# Side-chain swaps in a minibinder against an anti-sigma factor antagonist

The target is an anti-sigma factor antagonist from Micromonospora globispora, or possibly one domain of it.

Target sequence: MGQSSDRFHVEMSVGDLVVDVRAVGEVDIATVGSFRAALWAAPARPVLRVDLSGVRVLSAAGVRALVAAHLRVRARGGELELVDPDPVVARVLRATGLQRVMPVRQSALAGELVPA

The starting binder has 68 residues: MSELERFIEEQADPEDREIKRRILDDLMREYGLSEEELERLYRRFARSGEGRNFVDVLIFIIRFLPRN

In silico complex, binder last:
């Protein structure tokens, strides 16, 4: 495999109730295809959990991919959750309002999960 | 100023406005929309009463143009 995956990769773990998708690296126009493909490949479960703790860049294309995934997951009766965005990514989520339609959780914090 | 531009300008933070503009530019590029076509979609959204946040605009547009 070429080295393009060094900028971005996805790890998926399928449980009975939750599919965990962990995104690592930069989500931009060049890498968003891999991100979208993983979100699309996730089998239907009550929760699709997207771990953003490894994401350094979430571009406009990444935001659109999350919205599309949210709609697809809701159509299948599930809920898309976002987990542990760093402050830069959390700002993008807040600015776009994604936290209003998909839960944003911070496993290490007790306070408001969206504003960083 | 178009209604969509006014909607974006309501944000006080210049960085938030720029993020929204980049996302709309990405939508126009992906779906081959002109600024006029995007404005028409926004006006349809605004009259629908489905919400008032930027994410609601994204949902409306993506749902209306279901190529994803």
């Amino acid at each position: 495999m070429g080295q393009s995956s060094d900028r971005f990769h996805v790890e998926m773990s399928v449980g009975d109730l939750v599919v965990d998708v962990r995104a690592v690296g930069e989500v931009d126009i060049a890498t968003v295809g891999s991100f979208r493909a993983a979100l699309w490949a996730a089998p239907a479960r009550p929760v699709l959990r997207v771990d953003l703790s490894g994401v350094r860049v979430l571009s406009a294309a990444g935001v659109r991919a999350l919205v599309a995934a949210h709609l697809r997951v809701r159509a299948r009766g599930g809920e898309l959750e976002l987990v542990d965005p760093d402050p830069v990514v959390a700002r993008v989520l807040r600015a776009t309002g994604l936290q209003r339609v998909m839960p944003v959780r911070q496993s290490a914090l007790a306070g408001e999960l969206v504003p960083a | 100023m178009s209604e969509l531009e006014r909607f974006i300008e309501e944000q006080a933070d210049p960085e938030d406005r720029e993020i929204k503009r980049r996302i709309l530019d990405d939508l126009m590029r992906e779906y081959g929309l002109s600024e006029e076509e995007l404005e028409r979609l926004y006006r349809r959204f605004a009259r629908s009463g489905e919400g008032r946040n930027f994410v609601d605009v994204l949902i409306f547009i993506i749902r209306f143009l279901p190529r994803n």

The site is mostly helical. Target residues Ala60, Val67, Leu71, Ala95, Thr96 and Val101 form a largely nonpolar surface, with positive charge supplied by Arg64, Arg91, Arg94 and Arg100. The binder meets it mainly through helices 2 and 4.

All structures and all gains or losses in binding are computed, and none has been checked by experiment. Each step modifies the running best.

## Step 1: E30D

Binder Glu30, in helix 2, lies against target Arg64 and forms a salt bridge with it. With aspartate there, predicted binding is stronger, and the swap is kept.

Asp30 touches target Ile29 instead, and binder Asp26 also loses its bridge to target Arg64. Meanwhile, binder Lys20 gains a hydrogen bond to the backbone of target Ala95, and binder Leu27 meets target Ala60. The shorter side chain may let the helix settle differently.

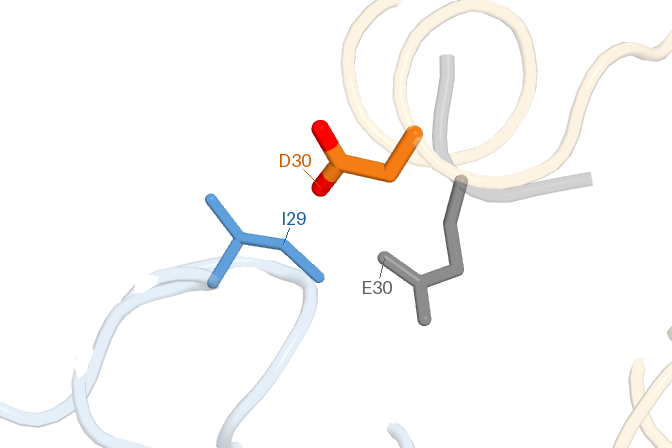
E30D beside target Ile29, with the old binder laid onto the new pose, the old side chain gray, the new one orange and the target blue. Only one of the repeated predictions is pictured each time, with dashes for its possible hydrogen bonds; the text follows the consensus of the predictions, so the two can differ.

## Step 2: I59Y and R63S

In binder helix 4, Ile59 rests on target Val67 and Leu71, while Arg63 grazes that leucine. The predicted effect is strongly negative, so both swaps are dropped.

Tyr59 keeps its predecessor's partners, reaches target Val101 and hydrogen-bonds to target His70. Ser63 has no lasting contact. The ring may be too bulky, or the arginine may be missed.

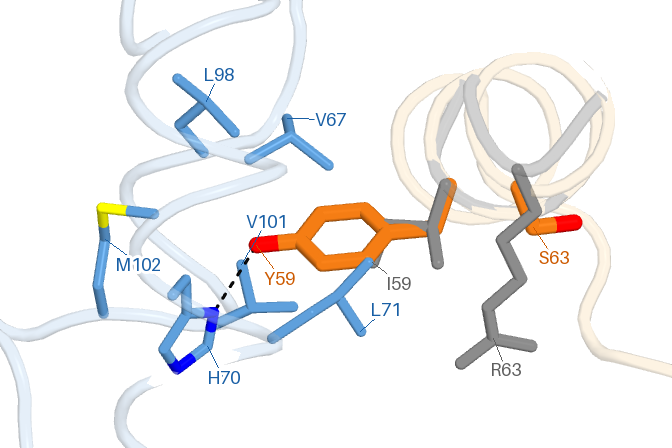
I59Y and R63S with target residues including Val67, His70, Leu71 and Val101.

## Step 3: I62V and R67S

Binder Ile62 contacts target Arg64 and Val67, and binder Arg67, in the tail, leans on target Trp40. Predicted binding is about the same, and the running best stands.

Val62 sits against target Val67 and Ala68, while Ser67 only brushes target Arg64. Both changes seem tolerable, although opposite effects could be cancelling.

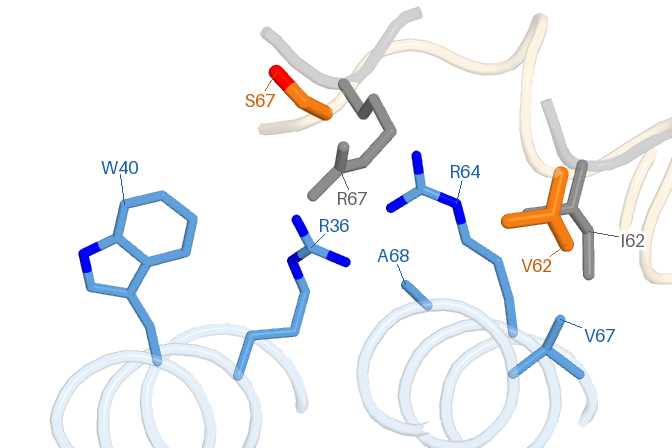
I62V and R67S with target Arg36, Trp40, Arg64, Val67 and Ala68.

## Step 4: I23V

From binder helix 2, Ile23 reaches target Ala60 and Thr96. Valine makes predicted binding much weaker and is rejected.

Val23 scarcely reaches either partner, and the binder's tail loses contacts with target Arg64. Valine is just one carbon smaller, which suggests that this spot depends on a close fit.

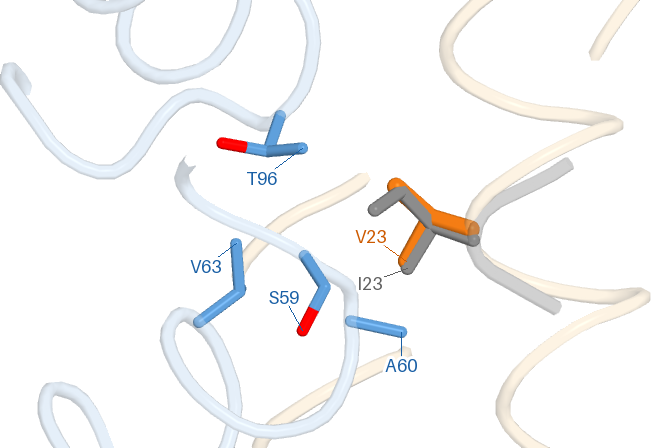
I23V near target Ser59, Ala60, Val63 and Thr96.

## Step 5: D30M and V55L

Binder Asp30 touches target Ile29. Binder Val55 shares a backbone hydrogen bond with target Thr96 and nestles among target Gly97, Leu98, Arg100 and Val101. The pair has a large negative predicted effect and is discarded.

Met30 touches target Ile29 and Ala61. Leu55 retains only target Gly97 and Val101, without the hydrogen bond. Leucine may push the backbones apart, but the loss of charge at position 30 could also matter.

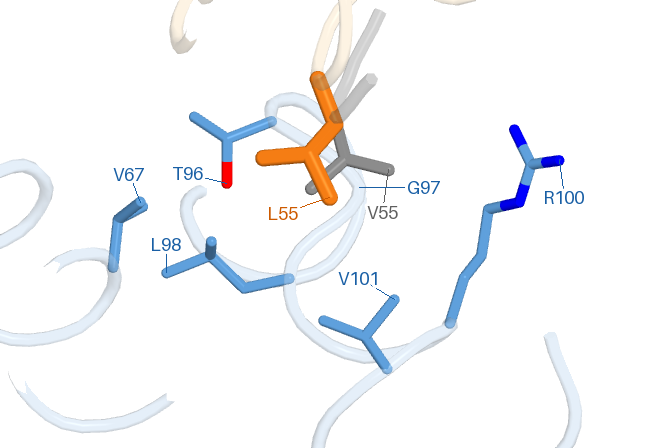
V55L among target Val67, Thr96, Gly97, Leu98, Arg100 and Val101.

## Step 6: F54M and L65E

Binder Phe54 covers target Thr96, and binder Leu65 lies against target Arg64. Predicted binding weakens sharply, so neither swap stays.

Met54 still meets target Thr96, but Glu65 finds no stable partner, and binder Lys20 loses its hydrogen bond. Giving up either the rigid ring or the leucine's nonpolar contact could be responsible.

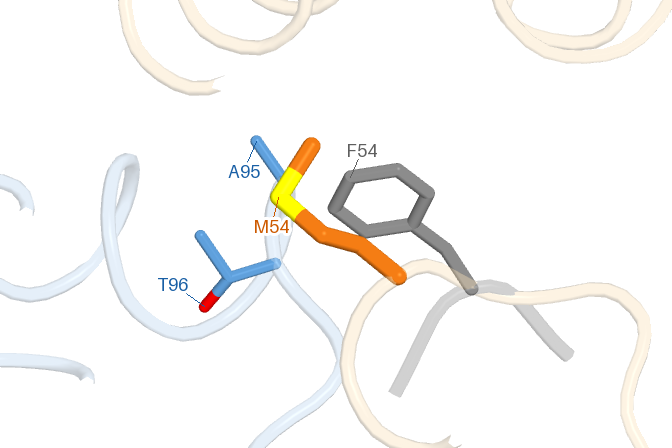
F54M beside target Ala95 and Thr96.

## Step 7: L58Y and L65F

The binder's Leu58 and Leu65 touch target Thr96 and Arg64, respectively. With both made aromatic, predicted binding is far weaker, and the leucines remain.

The variant cannot be placed reliably on the target, so its contacts are unknown. Crowding by either ring is one possibility.

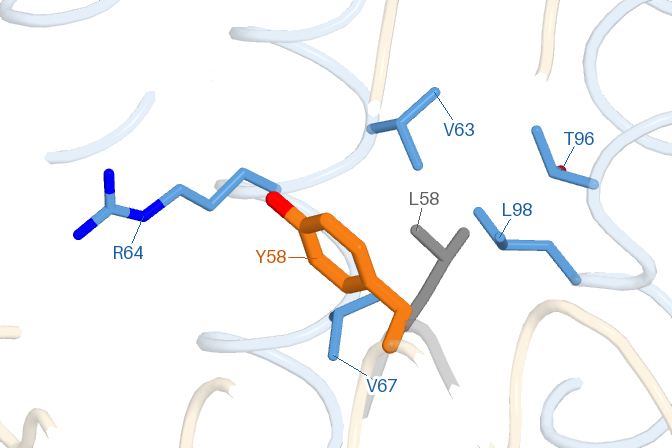
L58Y with target Val63, Arg64, Val67, Thr96 and Leu98.

## Step 8: L27T

Leu27, in binder helix 2, rests against target Ala60. The predicted effect is positive, and this variant becomes the running best.

Thr27 touches target Arg64 and hydrogen-bonds to it, while binder Asp30 gains a salt bridge to the same arginine. Binder Arg63 also settles onto target Leu71. A small hydroxyl-bearing side chain probably suits the target's charged Arg64 better than leucine does.

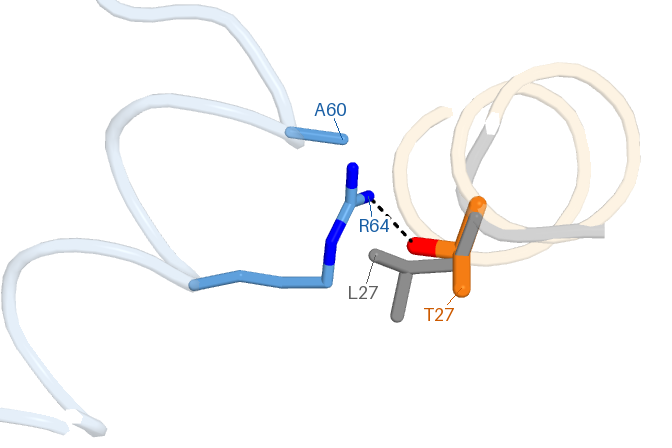
L27T with target Ala60 and Arg64.

## Step 9: D16K and I62V

Binder Asp16 forms a salt bridge with target Arg91 and touches target Ala95. Binder Ile62 now contacts target Arg64, Val67 and Ala68. Binding is predicted to be stronger, and both swaps are carried forward.

Lys16 keeps target Ala95 but gives up the bridge and sits near the like charge of target Arg94. Val62 keeps the same partners. These local contacts do not explain the gain, though binder Val55 and Leu58 regain target Arg100 and Thr96, perhaps reflecting better seating of helix 4. Neither swap can be credited alone.

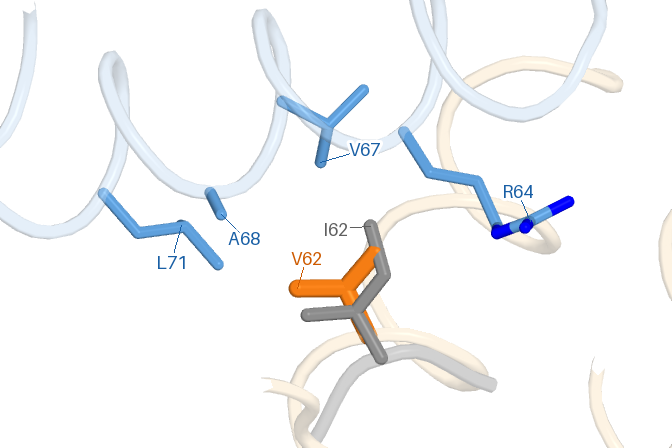
I62V with target Arg64, Val67, Ala68 and Leu71.

## Step 10: D30Y and R63A

Binder Asp30 touches target Ile29 and pairs with target Arg64, while binder Arg63 lies along target Leu71. Predicted binding falls steeply, and the pair is set aside.

No trustworthy pose emerges. Each swap removes a charged side chain from the interface, so either might contribute.

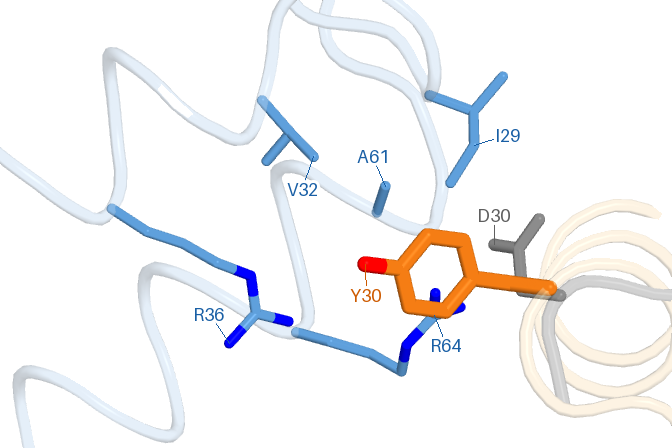
D30Y, with the variant laid onto the earlier design's pose, near target residues including Ile29, Ala61 and Arg64.

## Step 11: R22A

Arg22, in binder helix 2, has no persistent contact with the target. The predicted effect of alanine is strongly negative, so arginine stays.

Ala22 just grazes target Ala60. Contacts shift elsewhere, with binder Tyr31 leaving target Arg64 and binder Leu58 leaving target Thr96. Direct contacts offer no explanation, but the arginine may support the binder's own structure.

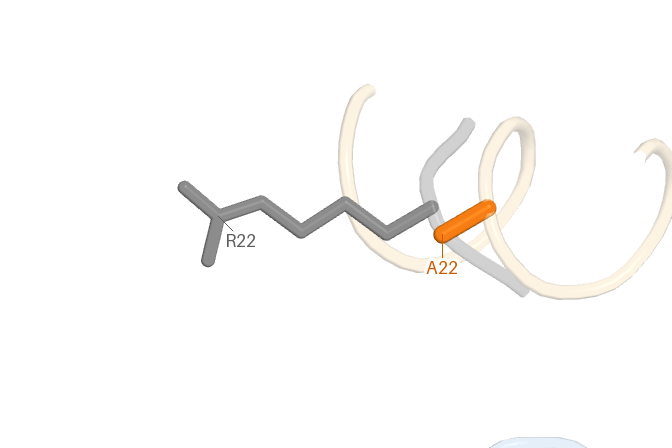
R22A, with no target residue close enough to be drawn.

## Step 12: D30Y

This time binder Asp30, which contacts target Ile29 and Arg64, changes alone. Predicted binding is weaker, and the swap is not kept.

Tyr30 touches target Arg64 but cannot form a salt bridge, and binder Thr27 loses its hydrogen bond to that arginine. The ring appears to disrupt this polar cluster. The larger loss in step 10 suggests that R63A carries a cost of its own.

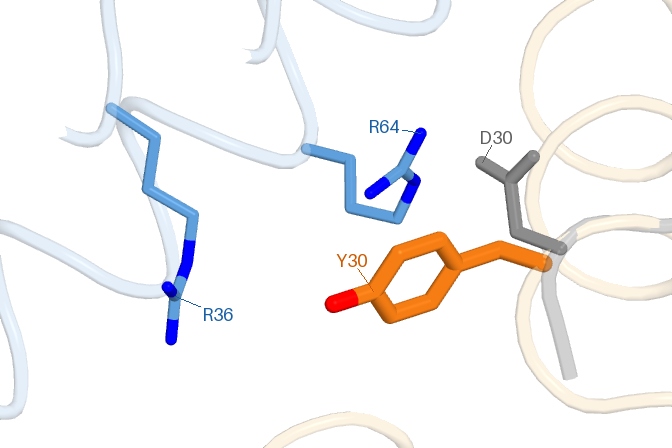
D30Y near target Arg36 and Arg64, with the old binder laid onto the new pose.

## Step 13: P66E

Pro66, in the binder's tail, has no regular target partner. The predicted effect is neutral, leaving the running best in place.

Glu66 forms a salt bridge with target Arg36. On a flexible tail, such a pair may barely repay the cost of displacing water and restricting motion.

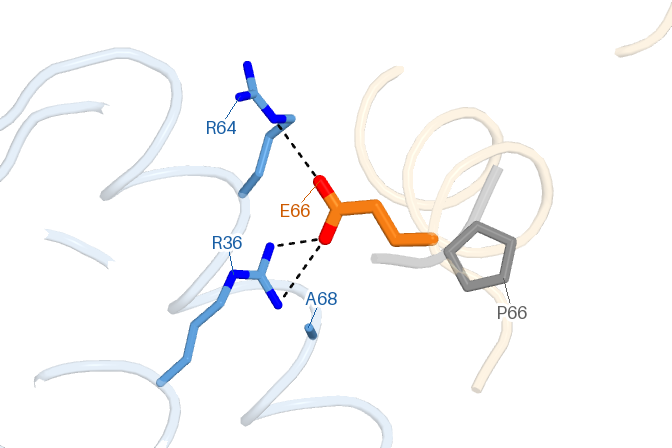
P66E with target Arg36, Arg64 and Ala68.

## Step 14: R63Q

Binder Arg63 leans on target Leu71. Glutamine gives much weaker predicted binding and is dropped.

Gln63 still touches that leucine, so the contacts do not account for the loss. Arginine's length or charge may matter, which would also fit steps 2 and 10.

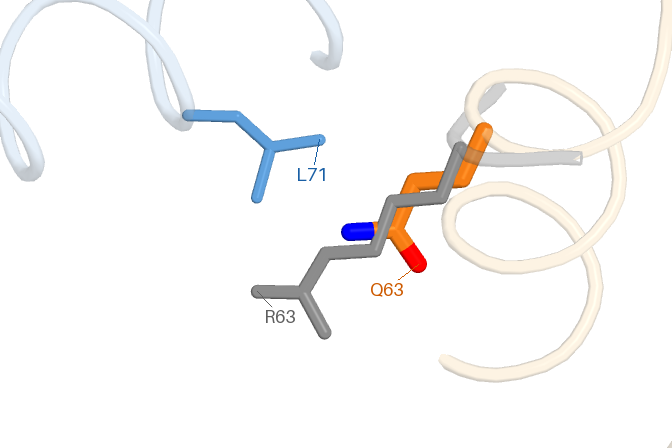
R63Q beside target Leu71.

## Step 15: K20Q and D30Y

Binder Lys20 now only skims target Ala95, while binder Asp30 meets target Ile29 and bridges to target Arg64. Together the swaps have a negative predicted effect, and neither is adopted.

Gln20 hydrogen-bonds to the backbone of target Ala95, and Tyr30 again touches target Arg64 without a bridge. The added bond apparently cannot offset the tyrosine.

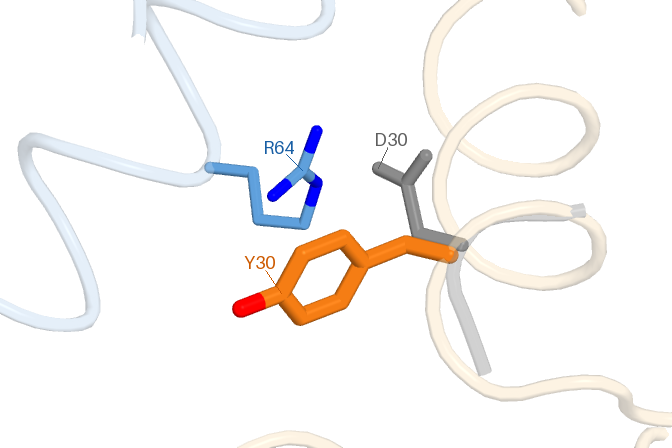
D30Y beside target Arg64, with the old binder laid onto the new pose.

## Step 16: M1P

Met1, at the binder's N-terminus, makes no sustained target contact. Predicted binding is essentially unchanged, and methionine is retained.

Pro1 also lacks a partner, so this end probably contributes little to the interface.

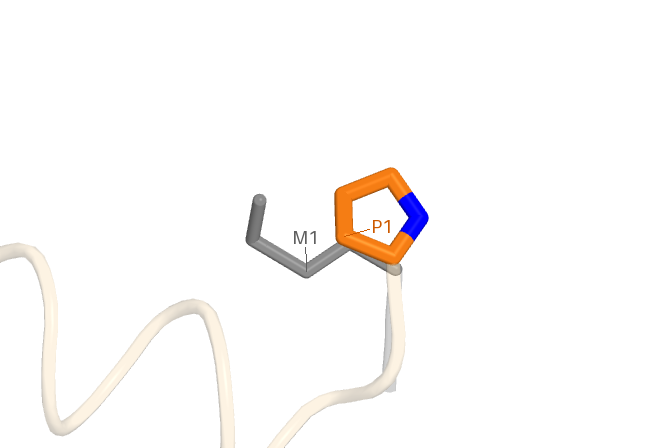
M1P, with no target residue near enough to show.

## The overall best and what the target favors

The overall best comes from step 9 and carries D16K, L27T, E30D and I62V. Its predicted binding is much stronger than that of the starting binder, and its interface is modelled with confidence.

Final sequence: MSELERFIEEQADPEKREIKRRILDDTMRDYGLSEEELERLYRRFARSGEGRNFVDVLIFIVRFLPRN

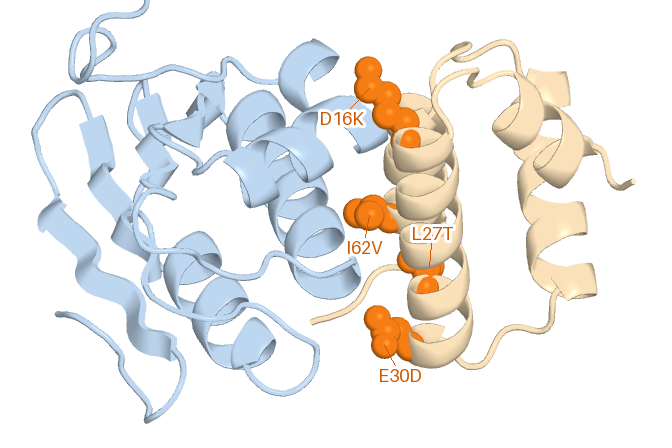
The final complex, with the target pale blue, the binder pale orange and side chains that differ from the start as orange spheres.

On binder helix 2, the predictions favor small polar residues around target Arg64: a hydroxyl at position 27 and a short acid at 30. They also favor isoleucine over valine at 23, against target Ala60 and Thr96. Binder Glu15 and Ile19 engage target Arg91, though neither is varied here.

On helix 4, the favored face is nonpolar. Binder Phe54 and Leu58 cover target Thr96, Val55 bonds to that threonine's backbone, and Ile59 and Val62 meet target Val67. Most of these preferences rest on paired swaps, as does the case for binder Lys16. Arginine is favored at binder positions 22 and 63, despite little direct contact.

The predictions argue against tyrosine at 30 and, less certainly, against bulkier side chains at 55, 58 and 59. They give no clear reward for an added salt bridge from the tail, and appear to favor a close fit of both helices over extra contacts.